The target is an Hpt domain-containing protein from Oceanospirillaceae.

Target sequence: MGSMADHFDLESFEMLKDVMEDEFDELLTVYVKDSDQRLPTLHQALHESDATQLRELAHSFKGSSSNISAAPLAELCRQVEQAARDEQLHDLDVVLSQIDVEYAQVRALIQTLL

Starting antibody Fv, with VH and VL each numbered sequentially: VH: EVQLVESGGGLIQPGGSLRLSCVVSGFYVLMYPMSWIRQAPGKGLEWVSVIEFVISTHYADSVKGRFTISRDSSQNTLYLQMNSLRAEDTAVYYCAREGVVRFAWGQGTLVTVSS VL: DIQMTQSPSPLSASVGDRVTITCQASQDISDYLNWYQQKPGKAPKLLIHDAKKLAAGVPSRFSGSGSGTDFTFTISSLQPEDIATYYCQQDYETPWTFGGGTKVEIK

Folding the sequences together gives this model.
């Protein structure tokens, strides 16, 4: 398990925590529930070569990950989103594998905070 | 099965207030940008407001200062508080979940502002 | 905010006609332009995204073109079920704004 600084923009993360106060734990809980459901659908969209669905899913996962300051994960999602928009799906299985690994780290760190 | 169900519309006099609700299912309201979009009878679609993040809200000039968008994660519900209503606010109000290629829309709730 | 201007509004045509609707953005929005179809009493339905790409399940008689500020939506052969109001919408920057709509009627 890596440190928070390896997987989050710590300054933004702490600012979010201060702004959200009592709602912060619920935000993190909902993010994990949503992301657990969404990640398999990214893989399915790539398997089906569904660029439109892949773009939609990557865009929303980028957005939610940015909202909790998970910057490396959001960047990986951005790469998938852009490639899907350009209909260049080759080699995205590598990027999706990187997303799996990064999300596992983000998820584990969040769980220690809850 | 993404669903969005608006409610709270009705007949109100000018200057009055209403709160619209949009209960969502199939996704978490907190995890997506959410919008209110309205359509006056016989007219086109008009964006009203969006909430992109907990504190990031935007409004059309025609409603600024009178309308407030908010959401309640525990009830998975989006709100539009409408104050100082005017006849030109008469419309069907839709809630919508943001997407790059697919907005998810409710069926709408009618607000009529008339003396 | 980015203003979207549609023309014509309204439009009357016969079954089988080629129908063309134009949309102009107040600034360069690249190809971040969508087209929606709305039938009375229904929520809008996405037809075209990224200016020219058909949404899933949309018949090939619908097409879009353009980039920058000027965009065109075409129905190659109007069918009775295509009676609706059509809207362009930009997703270049929030707030996502719509054109005024073009009501297509059978004459």
């Amino acid at each position: 398990m890596g440190s928070m600084a390896d997987h989050f923009d710590l300054e933004s993360f702490e600012m979010l925590k201060d702004v959200m106060e009592d709602e912060f734990d619920e935000l993190l809980t909902v993010y994990v529930k949503d992301s657990d459901q969404r990640l398999p659908t990214l893989h399915q969209a790539l398997h089906e070569s569904d660029a439109t669905q892949l773009r939609e899913l990557a865009h929303s996962f980028k957005g939610s990950s940015s909202n909790i300051s998970a910057a490396p994960l959001a960047e990986l999602c951005r790469q998938v989103e852009q490639a899907a928009r350009d209909e260049q799906l080759h080699d995205l299985d590598v990027v999706l594998s990187q997303i799996d690994v990064e999300y596992a780290q983000v998820r584990a760190l969040i769980q220690t905070l809850l | 099965e993404v669903q969005l169900v608006e409610s709270g519309g009705g007949l109100i006099q000018p200057g009055g207030s209403l709160r619209l609700s949009c209960v969502v299912s199939g996704f978490y309201v907190l995890m997506y940008p959410m919008s209110w979009i309205r359509q006056a009878p016989g007219k086109g679609l008009e964006w009203v407001s969006v909430i992109e993040f907990v504190i990031s809200t935007h409004y059309a000039d025609s409603v600024k200062g009178r309308f407030t968008i908010s959401r309640d994660s525990s009830q998975n519900t989006l709100y539009l508080q409408m104050n100082s209503l005017r006849a030109e606010d008469t419309a069907v109000y839709y809630c919508a979940r943001e997407g790059v290629v697919r907005f998810a829309w409710g069926q709408g709730t009618l607000v009529t502002v008339s003396s | 905010d980015i203003q979207m201007t549609q023309s014509p509004s309204p439009l009357s045509a016969s079954v089988g006609d080629r129908v063309t609707i134009t949309c102009q953005a107040s600034q360069d929005i690249s190809d971040y332009l969508n087209w929606y179809q709305q039938k009375p009493g229904k929520a809008p339905k996405l037809l075209i995204h990224d200016a020219k790409k058909l949404a899933a399940g949309v018949p090939s008689r619908f097409s879009g073109s353009g980039s920058g500020t000027d965009f065109t939506f075409t129905i190659s052969s109007l069918q009775p079920e295509d009676i609706a109001t059509y809207y362009c919408q930009q997703d270049y920057e929030t707030p996502w704004t719509f054109g005024g709509g073009t009501k297509v009627e059978i004459k």

Every statement about binding here rests on a score for a predicted interface, so structures and outcomes alike are computed rather than measured.

With the starting design as the template, what do VL Y32E and VL K53W do?

Prediction: The variant is inferior by the score. VL Y32 packs against target R85, while VL K53 hydrogen-bonds to that residue's backbone and forms a salt bridge with target E87. The glutamate finds no steady partner, and the tryptophan only grazes target R55 and R85. VH Y32 and V100 also lose contacts. The template stays.

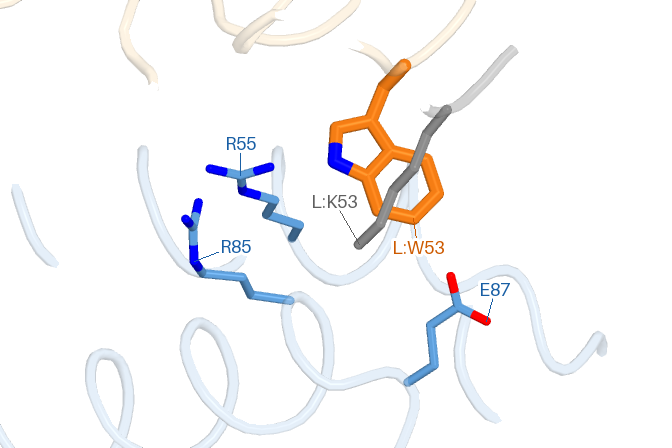
VL K53W near target R55, R85 and E87, with old side chains gray, new ones orange and target residues blue in the close-ups. Dashes in these pictures mark polar contacts in a single prediction; the description keeps to bonds found in a majority of the models.

How does a variant with VH Y32R and VH F53S compare?

Prediction: It is superior by the score and becomes the template. Arginine keeps the tyrosine's packing on target S60 but replaces a hydrogen bond to target R38 with a close approach of like charges. Serine gives up most of the phenylalanine's contact with target N67. These contacts do not explain the gain, and neither swap can be credited alone.

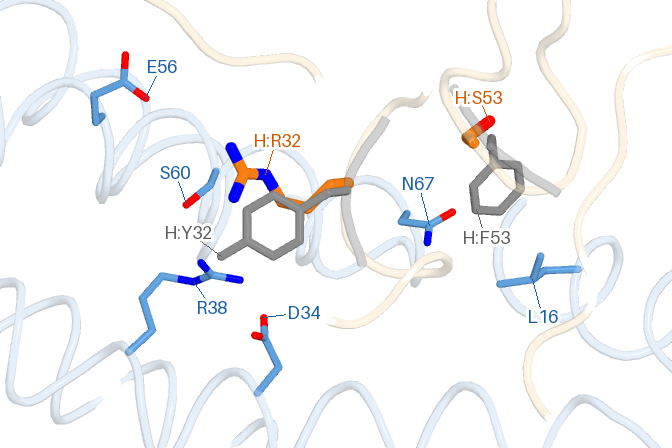
VH Y32R and F53S among target L16, D34, R38, E56, S60 and N67.

What follows from VL D31F together with VL K53H?

Prediction: Weaker binding is predicted, so both are dropped. VL D31 forms a salt bridge with target R85; phenylalanine packs there but cannot balance the charge. VL K53, close to the positive target R55 in this template, becomes a histidine that only brushes target E87. The lost salt bridge is a plausible cost.

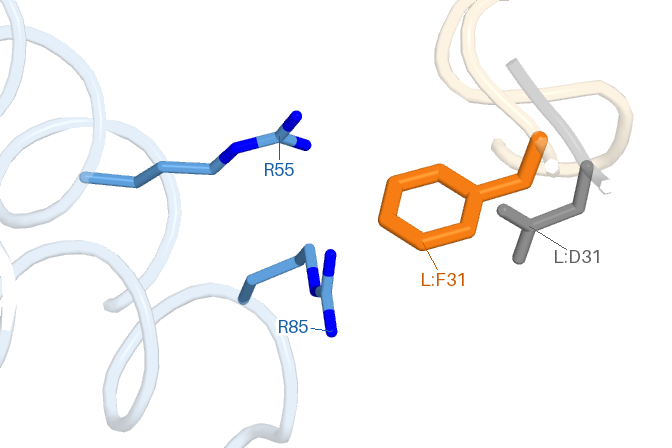
VL D31F beside target R55 and R85.

Suppose VH R102G is combined with VL D31N. How does the variant fare?

Prediction: This variant is predicted to bind more tightly and is carried forward. Glycine in CDR-H3 removes the arginine's hydrogen bond to target Q53, and asparagine reduces the salt bridge with target R85 to a hydrogen bond. VH V101 lets go of target E56, while VL K53 no longer sits close to target R55. Less repulsion may help, but the contacts otherwise mostly show losses.

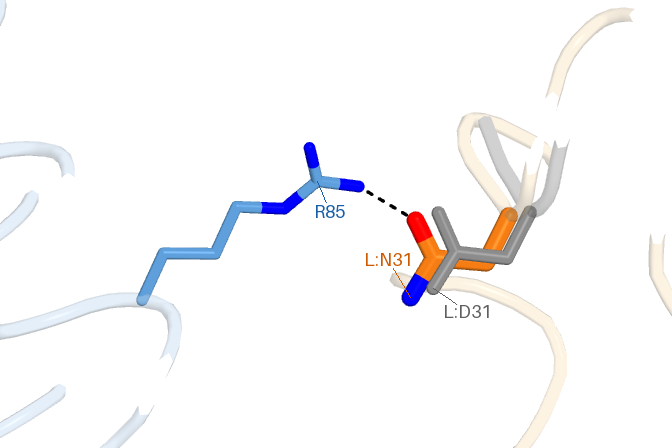
VL D31N next to target R85.

What is the effect of VH V100A with VL N31D?

Prediction: By the score the pair is superior, and both swaps enter the template. In CDR-H3, the smaller alanine keeps the valine's packing on target R55, E56 and H59 and its backbone hydrogen bond to E56. Aspartate turns the hydrogen bond to target R85 back into a salt bridge, although VH E98 loses a hydrogen bond to target H59. Either the restored charge pair or an easier fit could be responsible.

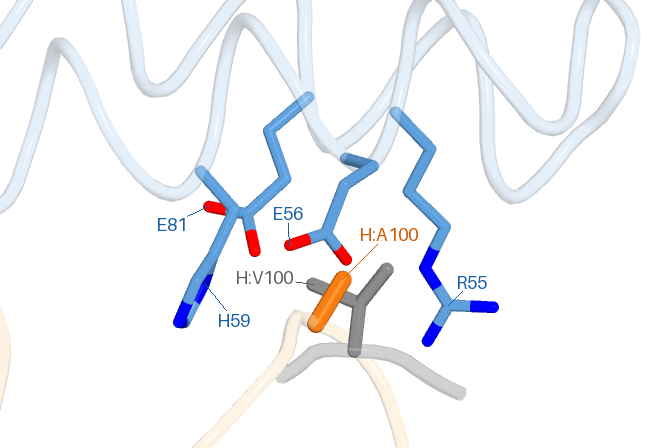
VH V100A with target R55, E56, H59 and E81.

Where do VH Y28D and VH V101W leave the design?

Prediction: The model has it binding more weakly, and the template stands. The ring of VH Y28 in CDR-H1 lies across target V30, K33 and D34. Aspartate reaches only V30, and its charge may be unwelcome near D34. Tryptophan packs on target T52 and R55, where valine merely grazes R55, but VL K53 loses its hydrogen bond to the target R85 backbone.

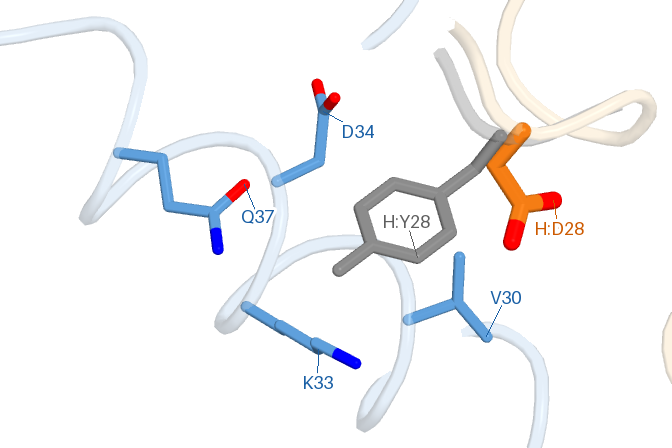
VH Y28D alongside target V30, K33, D34 and Q37.

What happens with VH I55V and VL Y32F?

Prediction: The score is about level, and the template is retained. Valine packs on target V19 as isoleucine does, and phenylalanine takes over the tyrosine's packing on target R85. VH Y28 slips off target K33. Neither the extra carbon nor the hydroxyl appears essential.

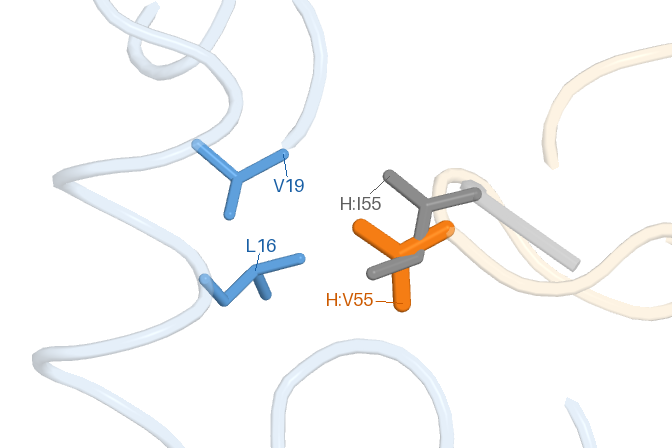
VH I55V near target L16 and V19.

How does the design respond to VH M31Y and VL D50N?

Prediction: The variant is far inferior by the score and is discarded. It yields no reliable pose, so its contacts cannot be read. In the template, the flexible VH M31 fits against target V30, Y31, D34 and S64, and VL D50 forms salt bridges with target R55 and R85. A rigid ring may crowd the first site, and a neutral amide cannot offset the charges at the second.

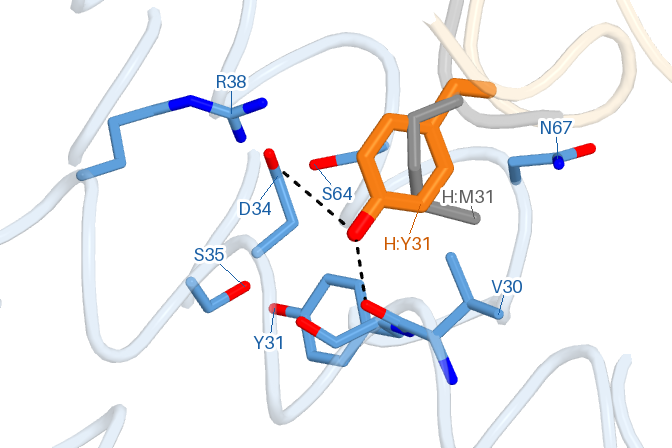
VH M31Y amid target V30, Y31, D34, S35, R38, S64 and N67.

What comes of pairing VH I55P with VL D50Y?

Prediction: Much weaker binding is expected, and the template holds. Proline keeps the contact with target V19 and adds M20. Tyrosine packs on and hydrogen-bonds to target R55, but both salt bridges of VL D50 disappear. The pose shifts: VH L30, M31 and S53 gain contacts, while VH M31, R32 and V54 lose their packing on target D34, S60 and M20, respectively. A hydrogen bond seems a poor substitute for the acid, though proline may also strain CDR-H2.

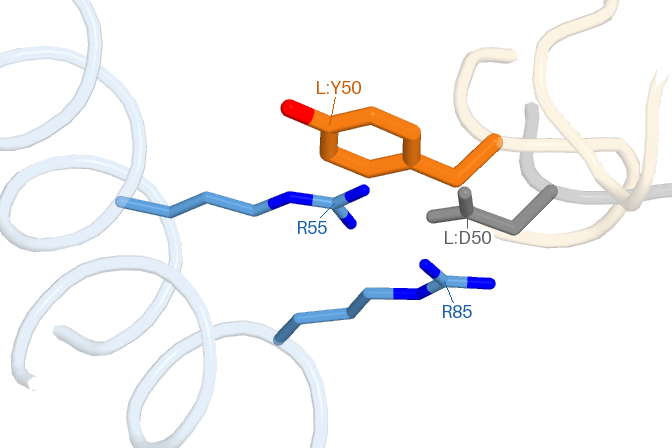
VL D50Y with target R55 and R85.

What about VH R97H together with VL D31A?

Prediction: The score marks this variant as far inferior, so neither swap is kept. VH R97 in CDR-H3 pairs with target E56, whereas the shorter, mostly neutral histidine makes no lasting contact. Alanine scarcely reaches target R85, the partner of VL D31. Losing two salt bridges probably outweighs a new backbone hydrogen bond from VH L30 to target N67.

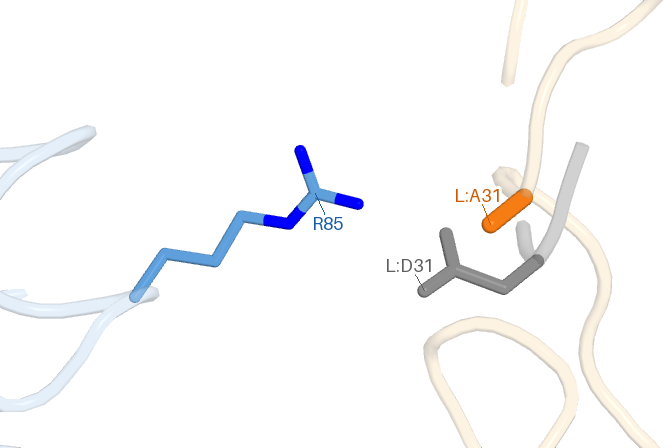
VL D31A beside target R85.

How do VH L30M and VL D50G affect binding?

Prediction: The variant is predicted to bind much more weakly and is set aside. Leucine packs on the hydrophobic target L27 and V30; methionine leaves them and makes a backbone hydrogen bond to target N67. Glycine loses the salt bridges to target R55 and R85, although VH A100 gains a backbone hydrogen bond to R55. Three different replacements of VL D50 now accompany large drops, suggesting that its charge matters.

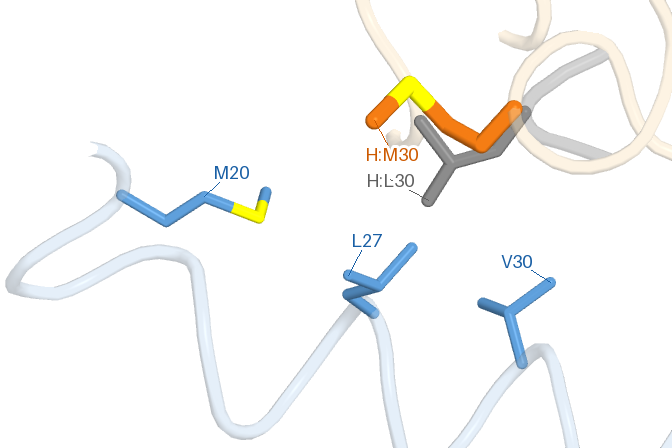
VH L30M near target M20, L27 and V30.

What results when VH R32P is joined by VL Y32R?

Prediction: Modelled binding is essentially unchanged, and so is the template. VH R32 here forms a salt bridge with target E56, packs on S60 and lies near the like-charged R38; proline has none of these contacts. The new VL arginine trades packing on target R85 for proximity to the positive R55 and R85. VH S73 gains packing on target E26. The contacts leave the tie unexplained, but the VH R32 salt bridge appears dispensable.

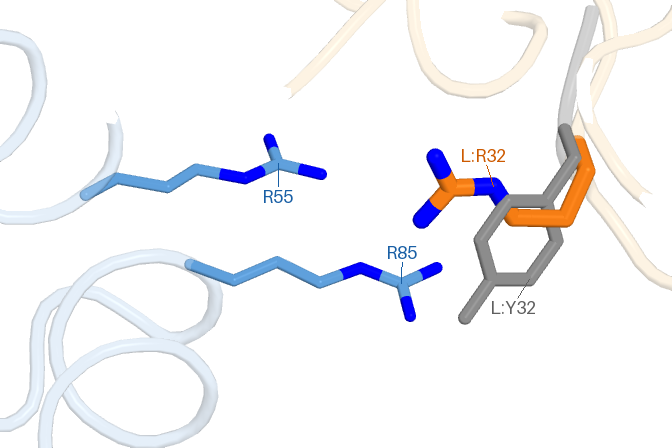
VL Y32R next to target R55 and R85.

How does the combination of VH R32H and VL K53W compare?

Prediction: It comes out inferior by the score and is not adopted. Histidine loses the salt bridge to target E56 and hardly meets S60. Tryptophan loses the lysine's hydrogen bond to the target R85 backbone and gains no partner. VH S73 again packs on target E26. Since the variant with proline at VH 32 holds level, suspicion leans toward VL K53W.

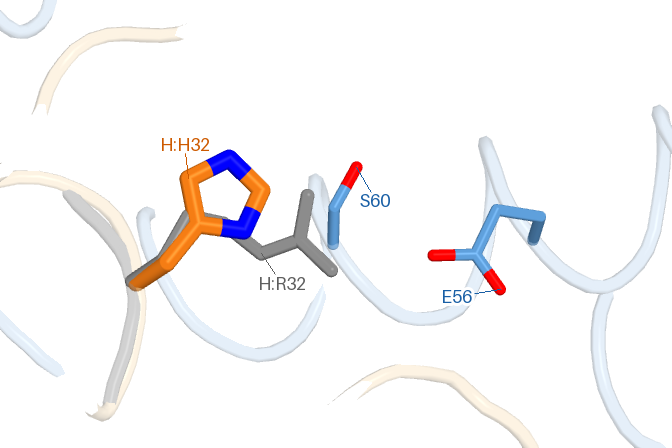
VH R32H with target E56 and S60.

What if VH Y28D is paired with VL K53R?

Prediction: The variant binds more weakly in the model, leaving the template in place. Arginine mirrors the lysine, hydrogen-bonding to the target R85 backbone while sitting near R55. Aspartate again keeps target V30 but loses K33 and D34. The missing ring at VH 28 is therefore the likelier cause.

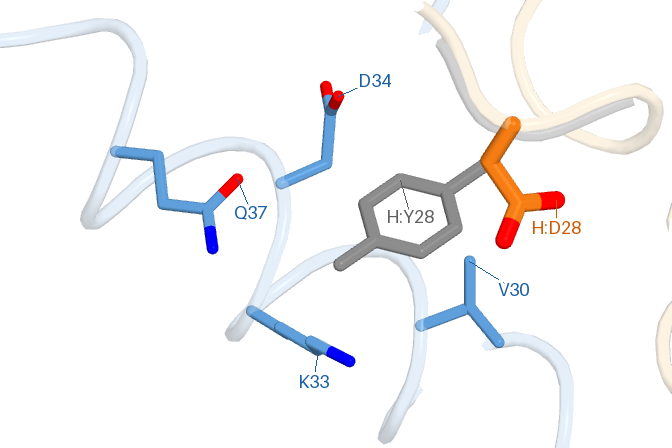
VH Y28D against target V30, K33, D34 and Q37.

What do VH R32G and VH R97P do together?

Prediction: Binding is predicted to be far weaker, and both swaps are dropped. Each arginine forms a salt bridge with target E56, and neither replacement holds any target contact. VH L30 also leaves target V30 and gains a backbone hydrogen bond to N67. Stripping E56 of both partners may be costly, and glycine and proline could alter the loops themselves.

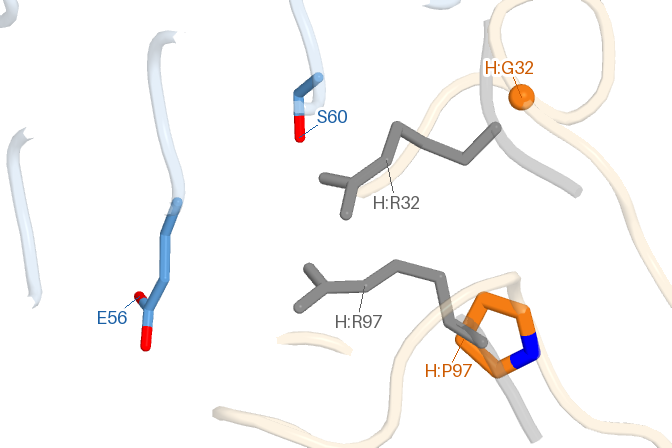
VH R32G and R97P near target E56 and S60.

How does a variant carrying VH S56K and VH G102S fare?

Prediction: It is inferior by the score, so the template stays. Neither position, in CDR-H2 and CDR-H3 respectively, touches the target steadily before or after, so contacts offer no explanation. An effect on loop shape is possible, since glycine allows backbone angles that other residues resist.

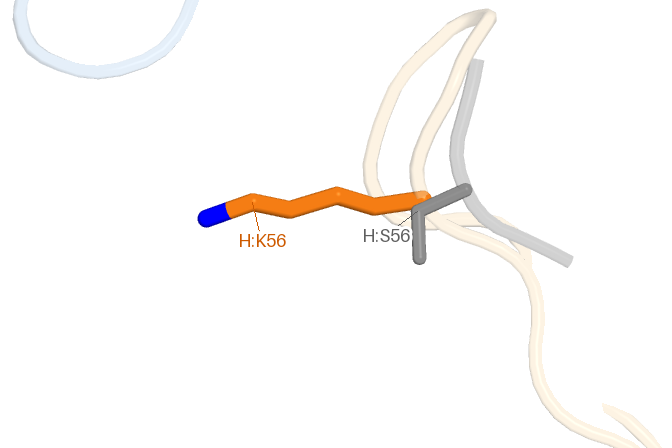
VH S56K, with no target residue close enough to be drawn.

What is the outcome of VH R97K with VH A100Y?

Prediction: The score rates the variant far inferior, and it is not kept. Lysine preserves the salt bridge to target E56. Tyrosine retains the alanine's backbone hydrogen bond to E56 and its packing on target R55 and H59, but no longer packs on E56. VH R32 and E98 gain hydrogen bonds to target S60 and H59, respectively. The contacts hardly explain so large a drop; the ring may be too bulky, or lysine may not reproduce arginine's geometry.

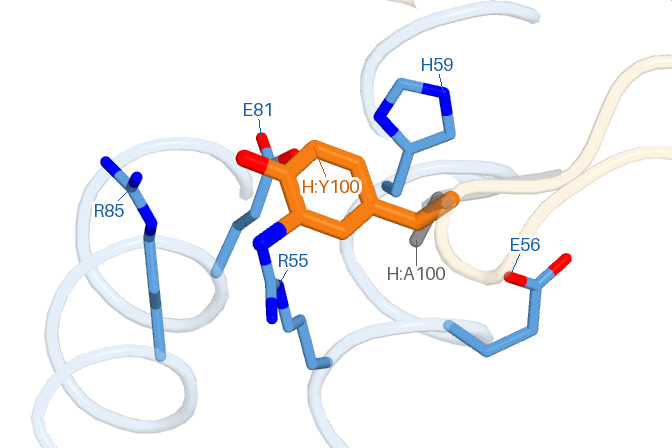
VH A100Y among target R55, E56, H59, E81 and R85.

The best design overall carries VH Y32R, F53S, V100A and R102G, with VL back at its starting sequence. It is far superior to the start by the score, and its interface is predicted with confidence.

Final design: VH: EVQLVESGGGLIQPGGSLRLSCVVSGFYVLMRPMSWIRQAPGKGLEWVSVIESVISTHYADSVKGRFTISRDSSQNTLYLQMNSLRAEDTAVYYCAREGAVGFAWGQGTLVTVSS VL: DIQMTQSPSPLSASVGDRVTITCQASQDISDYLNWYQQKPGKAPKLLIHDAKKLAAGVPSRFSGSGSGTDFTFTISSLQPEDIATYYCQQDYETPWTFGGGTKVEIK

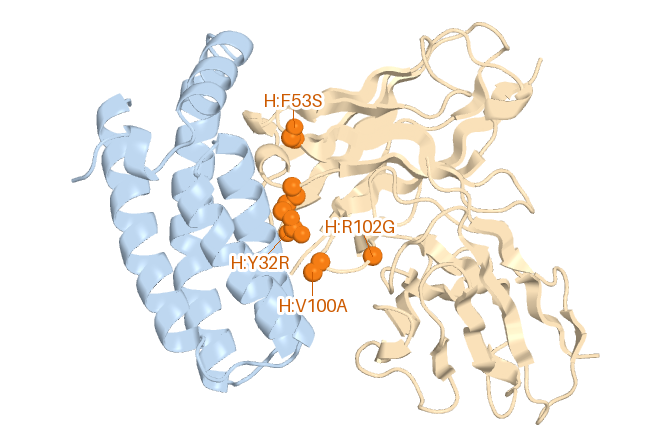
The whole final complex, with the target pale blue, the binder pale orange and side chains that differ from the start as orange spheres.

Because swaps always come in pairs, the preferences of single positions are inferences. The predictions favor acids facing target R55 and R85, above all VL D50, which bridges both. Aspartate also suits VL 31, though asparagine is tolerated. Opposite target E56 they favor arginine at VH 97, where every replacement accompanies a large drop. Beside it, a small residue at VH 100 packs on target R55, E56 and H59, with glycine preferred at VH 102.

Along the target surface running from V19 and M20 through L27, V30 and Y31 to D34, the predictions favor aromatic and aliphatic side chains: VH Y28, L30, M31, V54 and either isoleucine or valine at VH 55. VL K53 is worth keeping for its hydrogen bond to the target R85 backbone, while position 32 of each chain allows more variety. The changes to avoid are removing the charge at VL 50, replacing VH R97, putting an acid at VH 28, and placing bulky rings at VH 31, VH 100, VL 31 or VL 53.